# Mutating a minibinder against a secreted protein

The target is a secreted protein, or possibly one domain of it.

Target sequence: MTLNVGQRVRLAADLRLAGQVTPAGEPPEETGAFAASLALAAGIEGTVERVDEHHRQQSHEVREYLRLKSLLDDFGHQMPSASRKQLEEQVGALEEQWVAYQRRMHRVTVRVRLDNGFVLDDAPEEAFASA

Starting binder: GSRRRGAVRAAPLSERSGLPEVEVTIRAPGRSHREQIRRMEEFAEDNPDGVEVEWEVDPEEEEEQ

Computed backbone of the complex, before any changes:
């Protein structure tokens, strides 16, 4: 589901929202900001003010995985058996890092202004549905 | 008033097990923590079946420091 700025939305499910409480319209600046949680029922309405797409940078482990995997895929059948096996072991040692990167490399967050003036910021877009 | 005491209605949201938890920044109207707390309590008062607030830290203690 893709949300757009200006779109009317509602909470898609009963949710507990946990986070820092900060002033509306001011950036968080104080270390003394307080933590609270709100249990909100599905159907509470608001308007999307902002949509952010986040991309994680590749770590050196991820970049090395891709380089070694490419070498193995492109040239592995031409390598002596011992060299190919060593390369396969190196690729395997990095695969967990690659899988973790793939799961988290893109995420979309939104800022939603509720009708009473409260703002939910940095919320996953999946928390909302079209009103 | 005794706004959060009764189970006269359906069980409060906080008592429902398995609510998904989502991390967000909650931006409350108001220029001070005391005003923001008051506005969160008003939110719950205006939506007794649909909003409950749980505090993790006593906001009054933070203002004194």
């Amino acid at each position: 589901m893709t949300l757009n700025v200006g779109q009317r939305v509602r909470l898609a499910a009963d949710l507990r929202l946990a986070g820092q409480v900060t002033p509306a319209g001011e950036p968080p600046e104080e270390t003394g900001a307080f933590a609270a949680s709100l249990a909100l029922a599905a159907g509470i309405e608001g308007t999307v003010e902002r949509v952010d797409e986040h991309h994680r940078q590749q770590s050196h482990e991820v970049r090395e995985y891709l380089r070694l995997k490419s070498l193995l895929d492109d040239f592995g059948h031409q390598m002596p058996s011992a060299s190919r096996k060593q390369l396969e072991e190196q690729v395997g040692a990095l695969e967990e890092q690659w899988v973790a990167y793939q799961r988290r490399m893109h995420r979309v967050t939104v800022r939603v202004r509720l009708d009473n003036g409260f703002v939910l910021d940095d919320a996953p877009e999946e928390a909302f549905a079209s009103a | 008033g005794s706004r959060r005491r009764g189970a006269v209605r359906a069980a409060p949201l906080s008592e429902r097990s398995g609510l998904p938890e989502v991390e967000v920044t909650i931006r409350a109207p108001g220029r001070s923590h005391r005003e923001q707390i008051r506005r969160m309590e008003e939110f719950a008062e205006d939506n007794p079946d649909g909003v409950e607030v749980e505090w993790e830290v006593d906001p009054e203690e933070e203002e004194e420091q």

All structures and binding effects here are predictions, as none of these binders has been made or assayed.

## T to K at 25, A to M at 28, H to R at 33, Q to L at 36

In the starting binder, strand residues T25 and A28 touch target D121 and F118, respectively. Helix residues H33 and Q36 meet target F34, with Q36 also reaching P23. Together, the mutations are predicted to be neutral, so the starting design remains the current lead. K25 adds a salt bridge to target D122, and M28 and L36 reach target V21, but packing lost elsewhere may offset these gains.

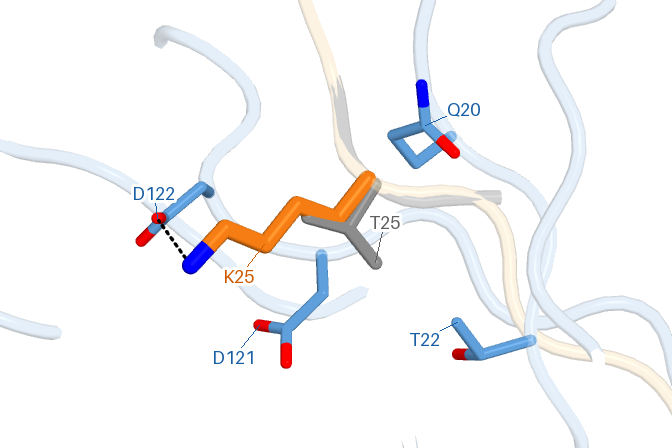
T to K at position 25, with the old side chain gray, the new one orange, and target Q20, T22, D121 and D122 blue. Only one of the repeated predictions is pictured each time, with dashes for its possible hydrogen bonds; the description keeps to bonds found in a majority of the models.

## E to I at position 56

Binder strand residue E56 rests against target A35 and forms a backbone hydrogen bond with it. Predicted affinity is essentially unchanged, and E56 stays. Isoleucine keeps the bond and adds contact with target A36, suggesting that the backbone matters more here than the side chain.

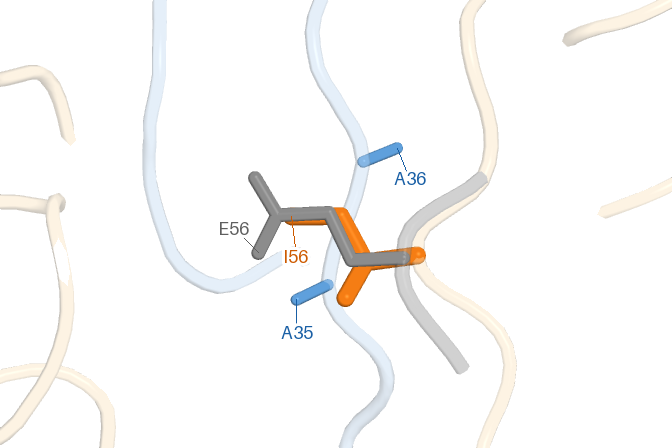
E to I at position 56, beside target A35 and A36.

## Q to M at position 36

Q36, on the binder's first helix, lies against target P23 and F34. Methionine is predicted to strengthen binding and enters the current lead. It touches the same residues, so the likely advantage is chemical: a flexible nonpolar chain suits proline and phenylalanine rings better than a polar amide does.

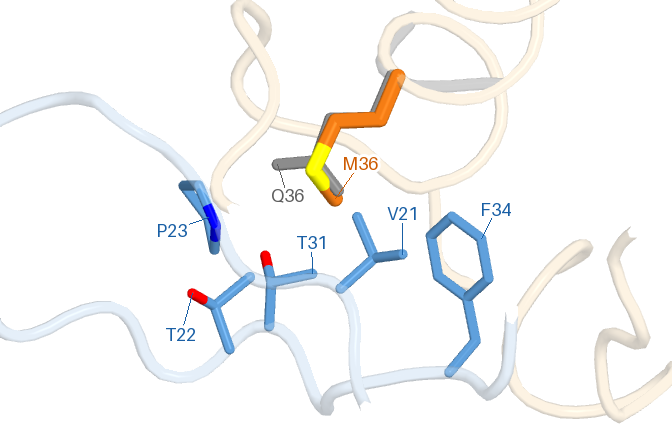
Q to M at position 36, near target P23 and F34.

## V to I at 22, R to S at 27, A to N at 28, V to L at 51

These are all binder strand residues. V22 touches target L15, L17 and P124, R27 forms a salt bridge with target D121, A28 meets target F118, and V51 meets target L40. Predicted affinity is far lower, and the variant is dropped. It cannot be placed reliably on the target. Crowding of snug sites is possible, but no single mutation can be blamed.

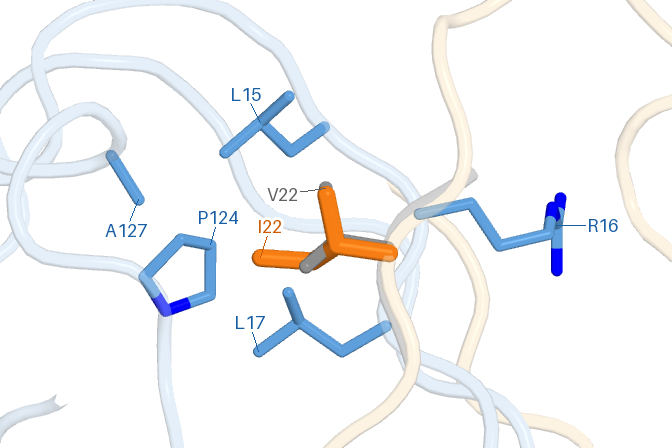
V to I at position 22, among target L15, L17 and P124.

## R to L at position 27

Besides pairing with target D121, binder R27 lies along target A24 and V119, near the like-charged R111. The mutation is predicted to be neutral and is not kept. Leucine preserves the nonpolar contacts and the backbone bond to V119. Relief from charge repulsion may balance the lost salt bridge.

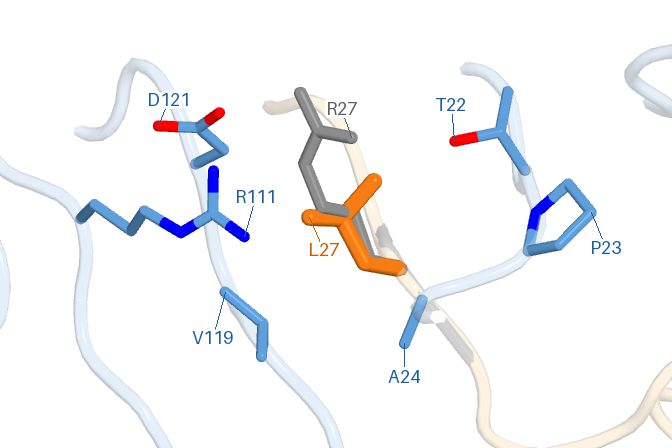
R to L at position 27, with target A24, R111, V119 and D121.

## P to R at 20, E to K at 23, R to M at 39, M to L at 40

Binder P20 contacts target L15, while E23 only grazes the surface. In the binder's helix, R39 and M40 touch target F118, and M40 also meets F34 and A36. The combination is predicted to be strongly deleterious and is discarded. No dependable bound structure emerges, so contacts cannot reveal the cause.

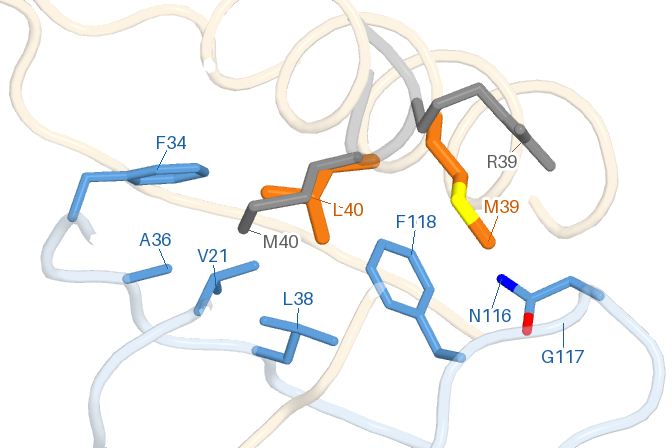
M to L at position 40 and R to M at position 39, near target F34, A36 and F118.

## L to K at position 19

L19 sits in a binder loop against target D14. With lysine, the binder is predicted to bind more weakly, so L19 stays. K19 finds no stable partner despite the nearby acid, and binder L13 and P20 lose packing. Leucine probably helps seat this loop; placing opposite charges near each other does not guarantee a salt bridge.

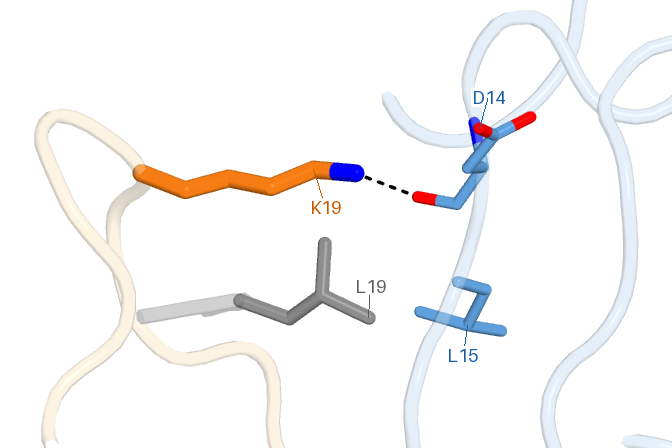
L to K at position 19, near target D14 and L15, with the old binder laid onto the new pose.

## R to M at position 39

Binder helix residue R39 leans on target F118. This mutation alone is predicted to weaken binding greatly and is rejected. Methionine still touches F118 and adds target G117, while packing shifts around binder I26 and R27. These changes do not readily explain so large a loss, though arginine's charge or polarity may matter.

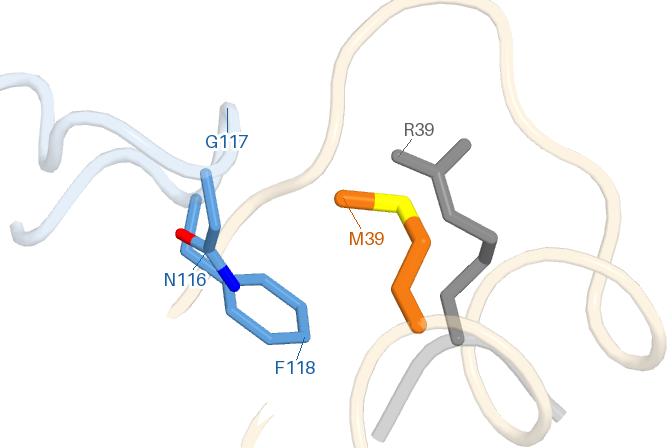
R to M at position 39, beside target N116, G117 and F118.

## V to M at position 51

On its binder strand, V51 contacts target L40. Predicted affinity is lower with methionine, and valine is retained. The L40 contact survives, so the cost may lie in conformation: beta-branched valine favors a strand and has less flexibility to lose on binding.

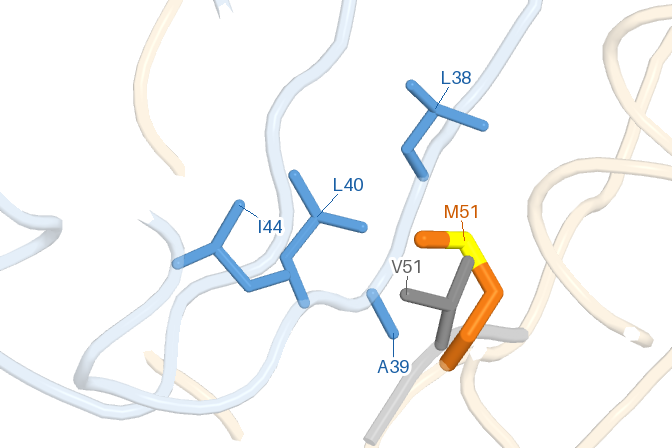
V to M at position 51, near target L38, L40 and I44.

## G to R at position 30

G30, in a binder loop, only brushes target P23. The mutation is predicted to be deleterious and is left behind. Arginine makes just glancing contact with target P23 and A24, while binder V22 and V53 lose some packing. Glycine may allow a turn that arginine strains.

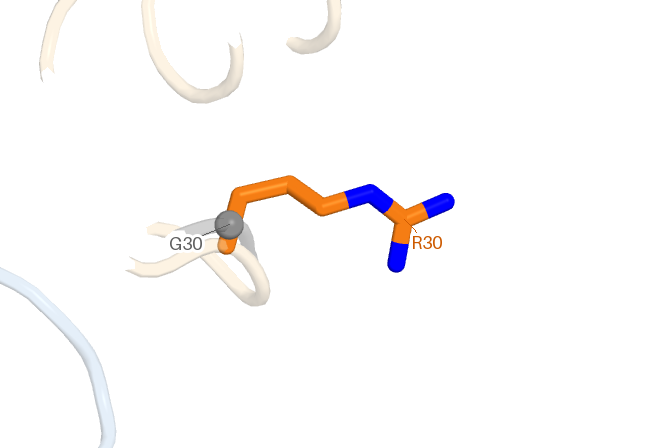
G to R at position 30, with no target residue close enough to draw.

## P to N at 20, R to L at 27, A to D at 28, M to F at 36

Binder P20 touches target L15, R27 pairs with target D121, A28 meets target F118, and M36 lies against target P23 and F34. The variant is predicted to bind far more weakly and is dropped. Its position on the target is uncertain. Since L27 alone is predicted to be neutral, suspicion falls on the other mutations or their combination. Burying aspartate against F118 is one plausible cost.

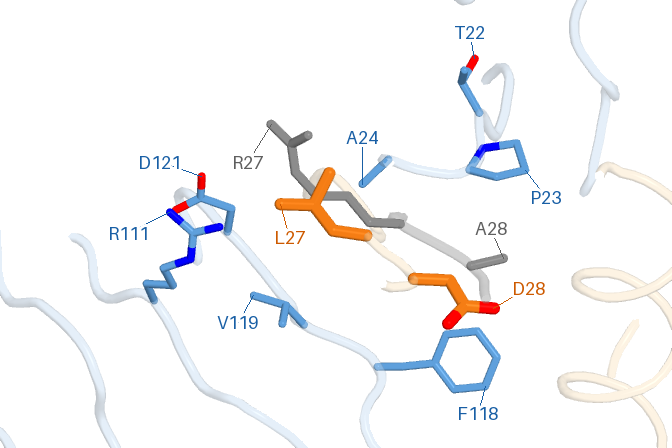
R to L at position 27 and A to D at position 28, near target F118, V119 and D121.

## H to A at position 33

In the current lead, helix residue H33 touches target G32 and F34 and hydrogen bonds to the G32 backbone. Predicted affinity is higher with alanine, which is carried forward. Of those contacts only F34 remains, but binder I26 gains target A36 and binder M40 gains target L38. The smaller side chain may let neighboring nonpolar surfaces settle together, outweighing the lost hydrogen bond.

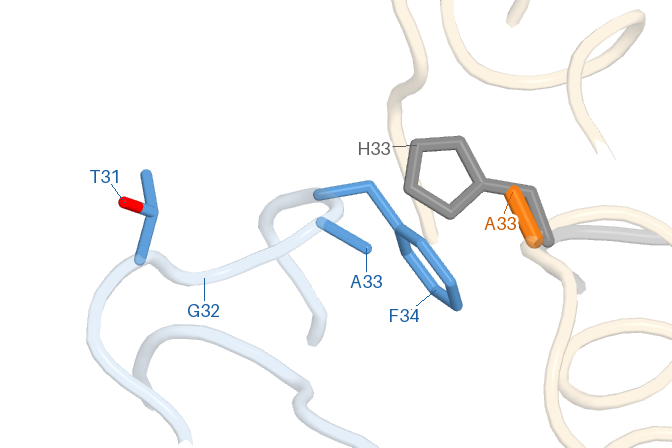
H to A at position 33, beside target G32 and F34.

## P to E at position 59

P59, in the binder's second helix, has no lasting contact with the target. Predicted binding is about the same, and proline stays. Glutamate finds no steady partner either, which probably explains the tolerance.

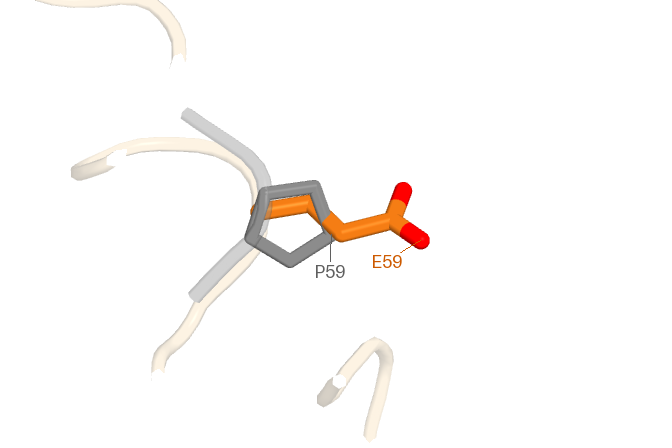
P to E at position 59, with no target residue near enough to show.

## E to L at position 61

Also in the second helix, binder E61 skims target A33. Leucine is predicted to be neutral and is not adopted. It rests against target G32, a peripheral contact that probably buries too little surface to matter.

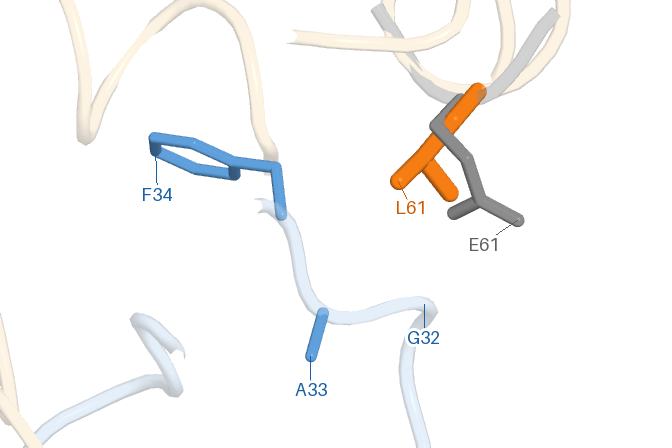
E to L at position 61, near target G32, A33 and F34.

## S to P at 2, A to R at 7, E to A at 15, F to W at 43

Binder S2, A7 and E15 make no persistent target contacts, whereas F43, in the first helix, sits among target L40, L114, N116 and F118. The set is predicted to be beneficial, and all four mutations join the current lead. W43 keeps those partners and adds target L38, while the other new residues remain unengaged. The larger ring may fill this mostly hydrophobic patch better, although its contribution is not isolated.

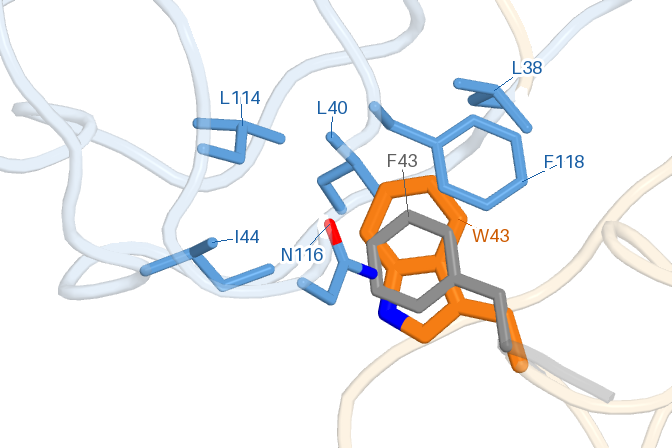
F to W at position 43, among target L38, L40, L114, N116 and F118.

## E to L at position 61, with W43 present

In the updated lead, binder E61 still just grazes target A33. The mutation again leaves predicted affinity about level, so glutamate remains. Leucine only brushes target G32 and A33, consistent with a position at the fringe of the interface.

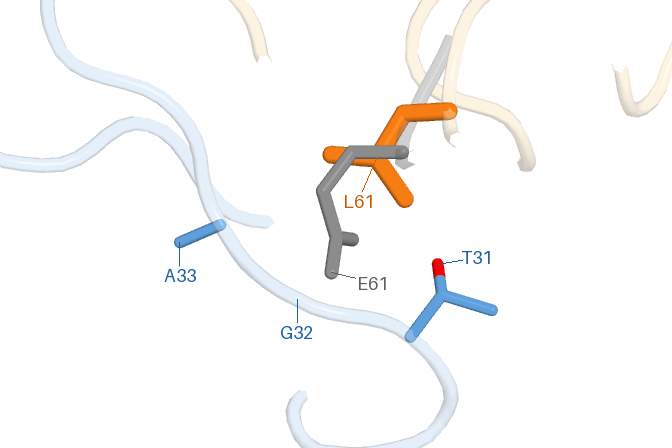
E to L at position 61, beside target T31, G32 and A33.

## G to R at position 50

Binder loop residue G50 forms a backbone hydrogen bond with target A41. The predicted effect is neutral, and the current lead is unchanged. Arginine preserves that bond, lies against A41 and hydrogen bonds to the backbone of target A42. The cost of ordering a long side chain may cancel these gains.

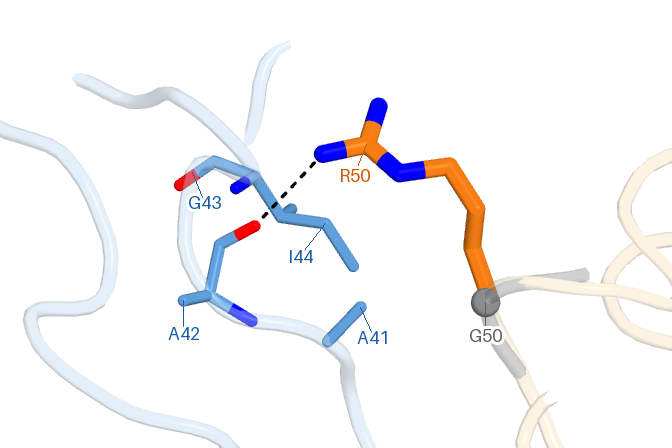
G to R at position 50, next to target A41 and A42.

## V to M at 24, T to Y at 25, I to H at 26, V to W at 51

Binder V24 touches target L17 and A123, T25 meets target D121, I26 nestles against target V21, A36 and L38, and V51 contacts target L40. These mutations are predicted to weaken binding sharply and are not kept. No trustworthy bound arrangement results. Every replacement is larger, so crowding may disrupt strand pairing, but their separate effects are unknown.

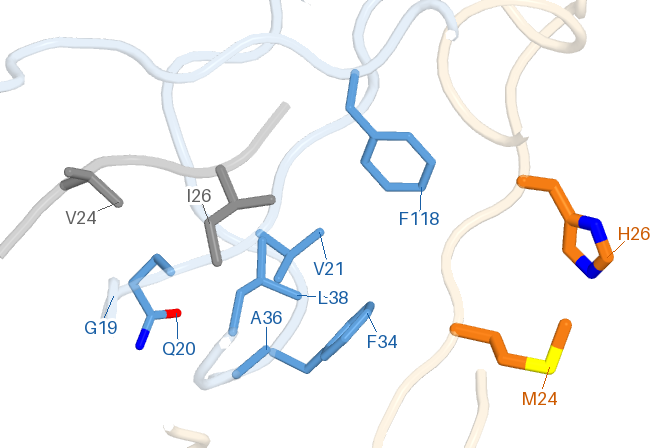
I to H at position 26 and V to M at position 24, laid onto the earlier design's pose near target V21, A36 and L38.

## The final design

The best design carries S to P at position 2, A to R at 7, E to A at 15, H to A at 33, Q to M at 36 and F to W at 43. It is predicted to bind much more tightly than the starting binder, and its interface is modelled with confidence.

Final binder: GPRRRGRVRAAPLSARSGLPEVEVTIRAPGRSAREMIRRMEEWAEDNPDGVEVEWEVDPEEEEEQ

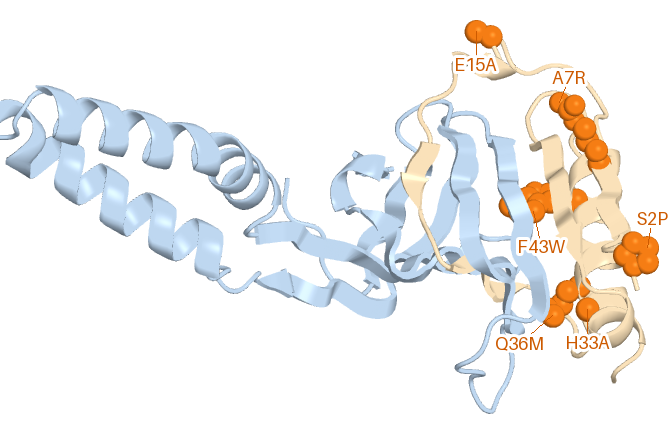
The final complex, with the target pale blue, the binder pale orange and side chains that differ from the start as orange spheres.

## What this target wants from a binder

The predictions favor backbone pairing with the target's strands, supported by closely fitted nonpolar side chains. Binder positions 20 to 28 hydrogen bond along target R16 to A24 and to V119 and D121, while positions 50 to 56 pair along target A35 to A41. Compact residues appear to suit these stretches, as with binder V22, V24, I26, A28 and V51, although only V51 is examined alone.

The binder's first helix covers the hydrophobic surface around target F34 and F118. Here the predictions favor a small residue at 33, methionine at 36 and retention of arginine at 39. Nonpolar I37 and M40 add to the packing, and a large aromatic suits 43, with tryptophan supported only as part of a combined change.

The predictions argue against lysine at binder position 19, arginine in place of G30, methionine at 39 or 51, and enlarging several strand residues at once. Positions 27, 50, 56, 59 and 61 tolerate the single mutations tried without benefiting from them, so an added contact does not by itself raise predicted affinity.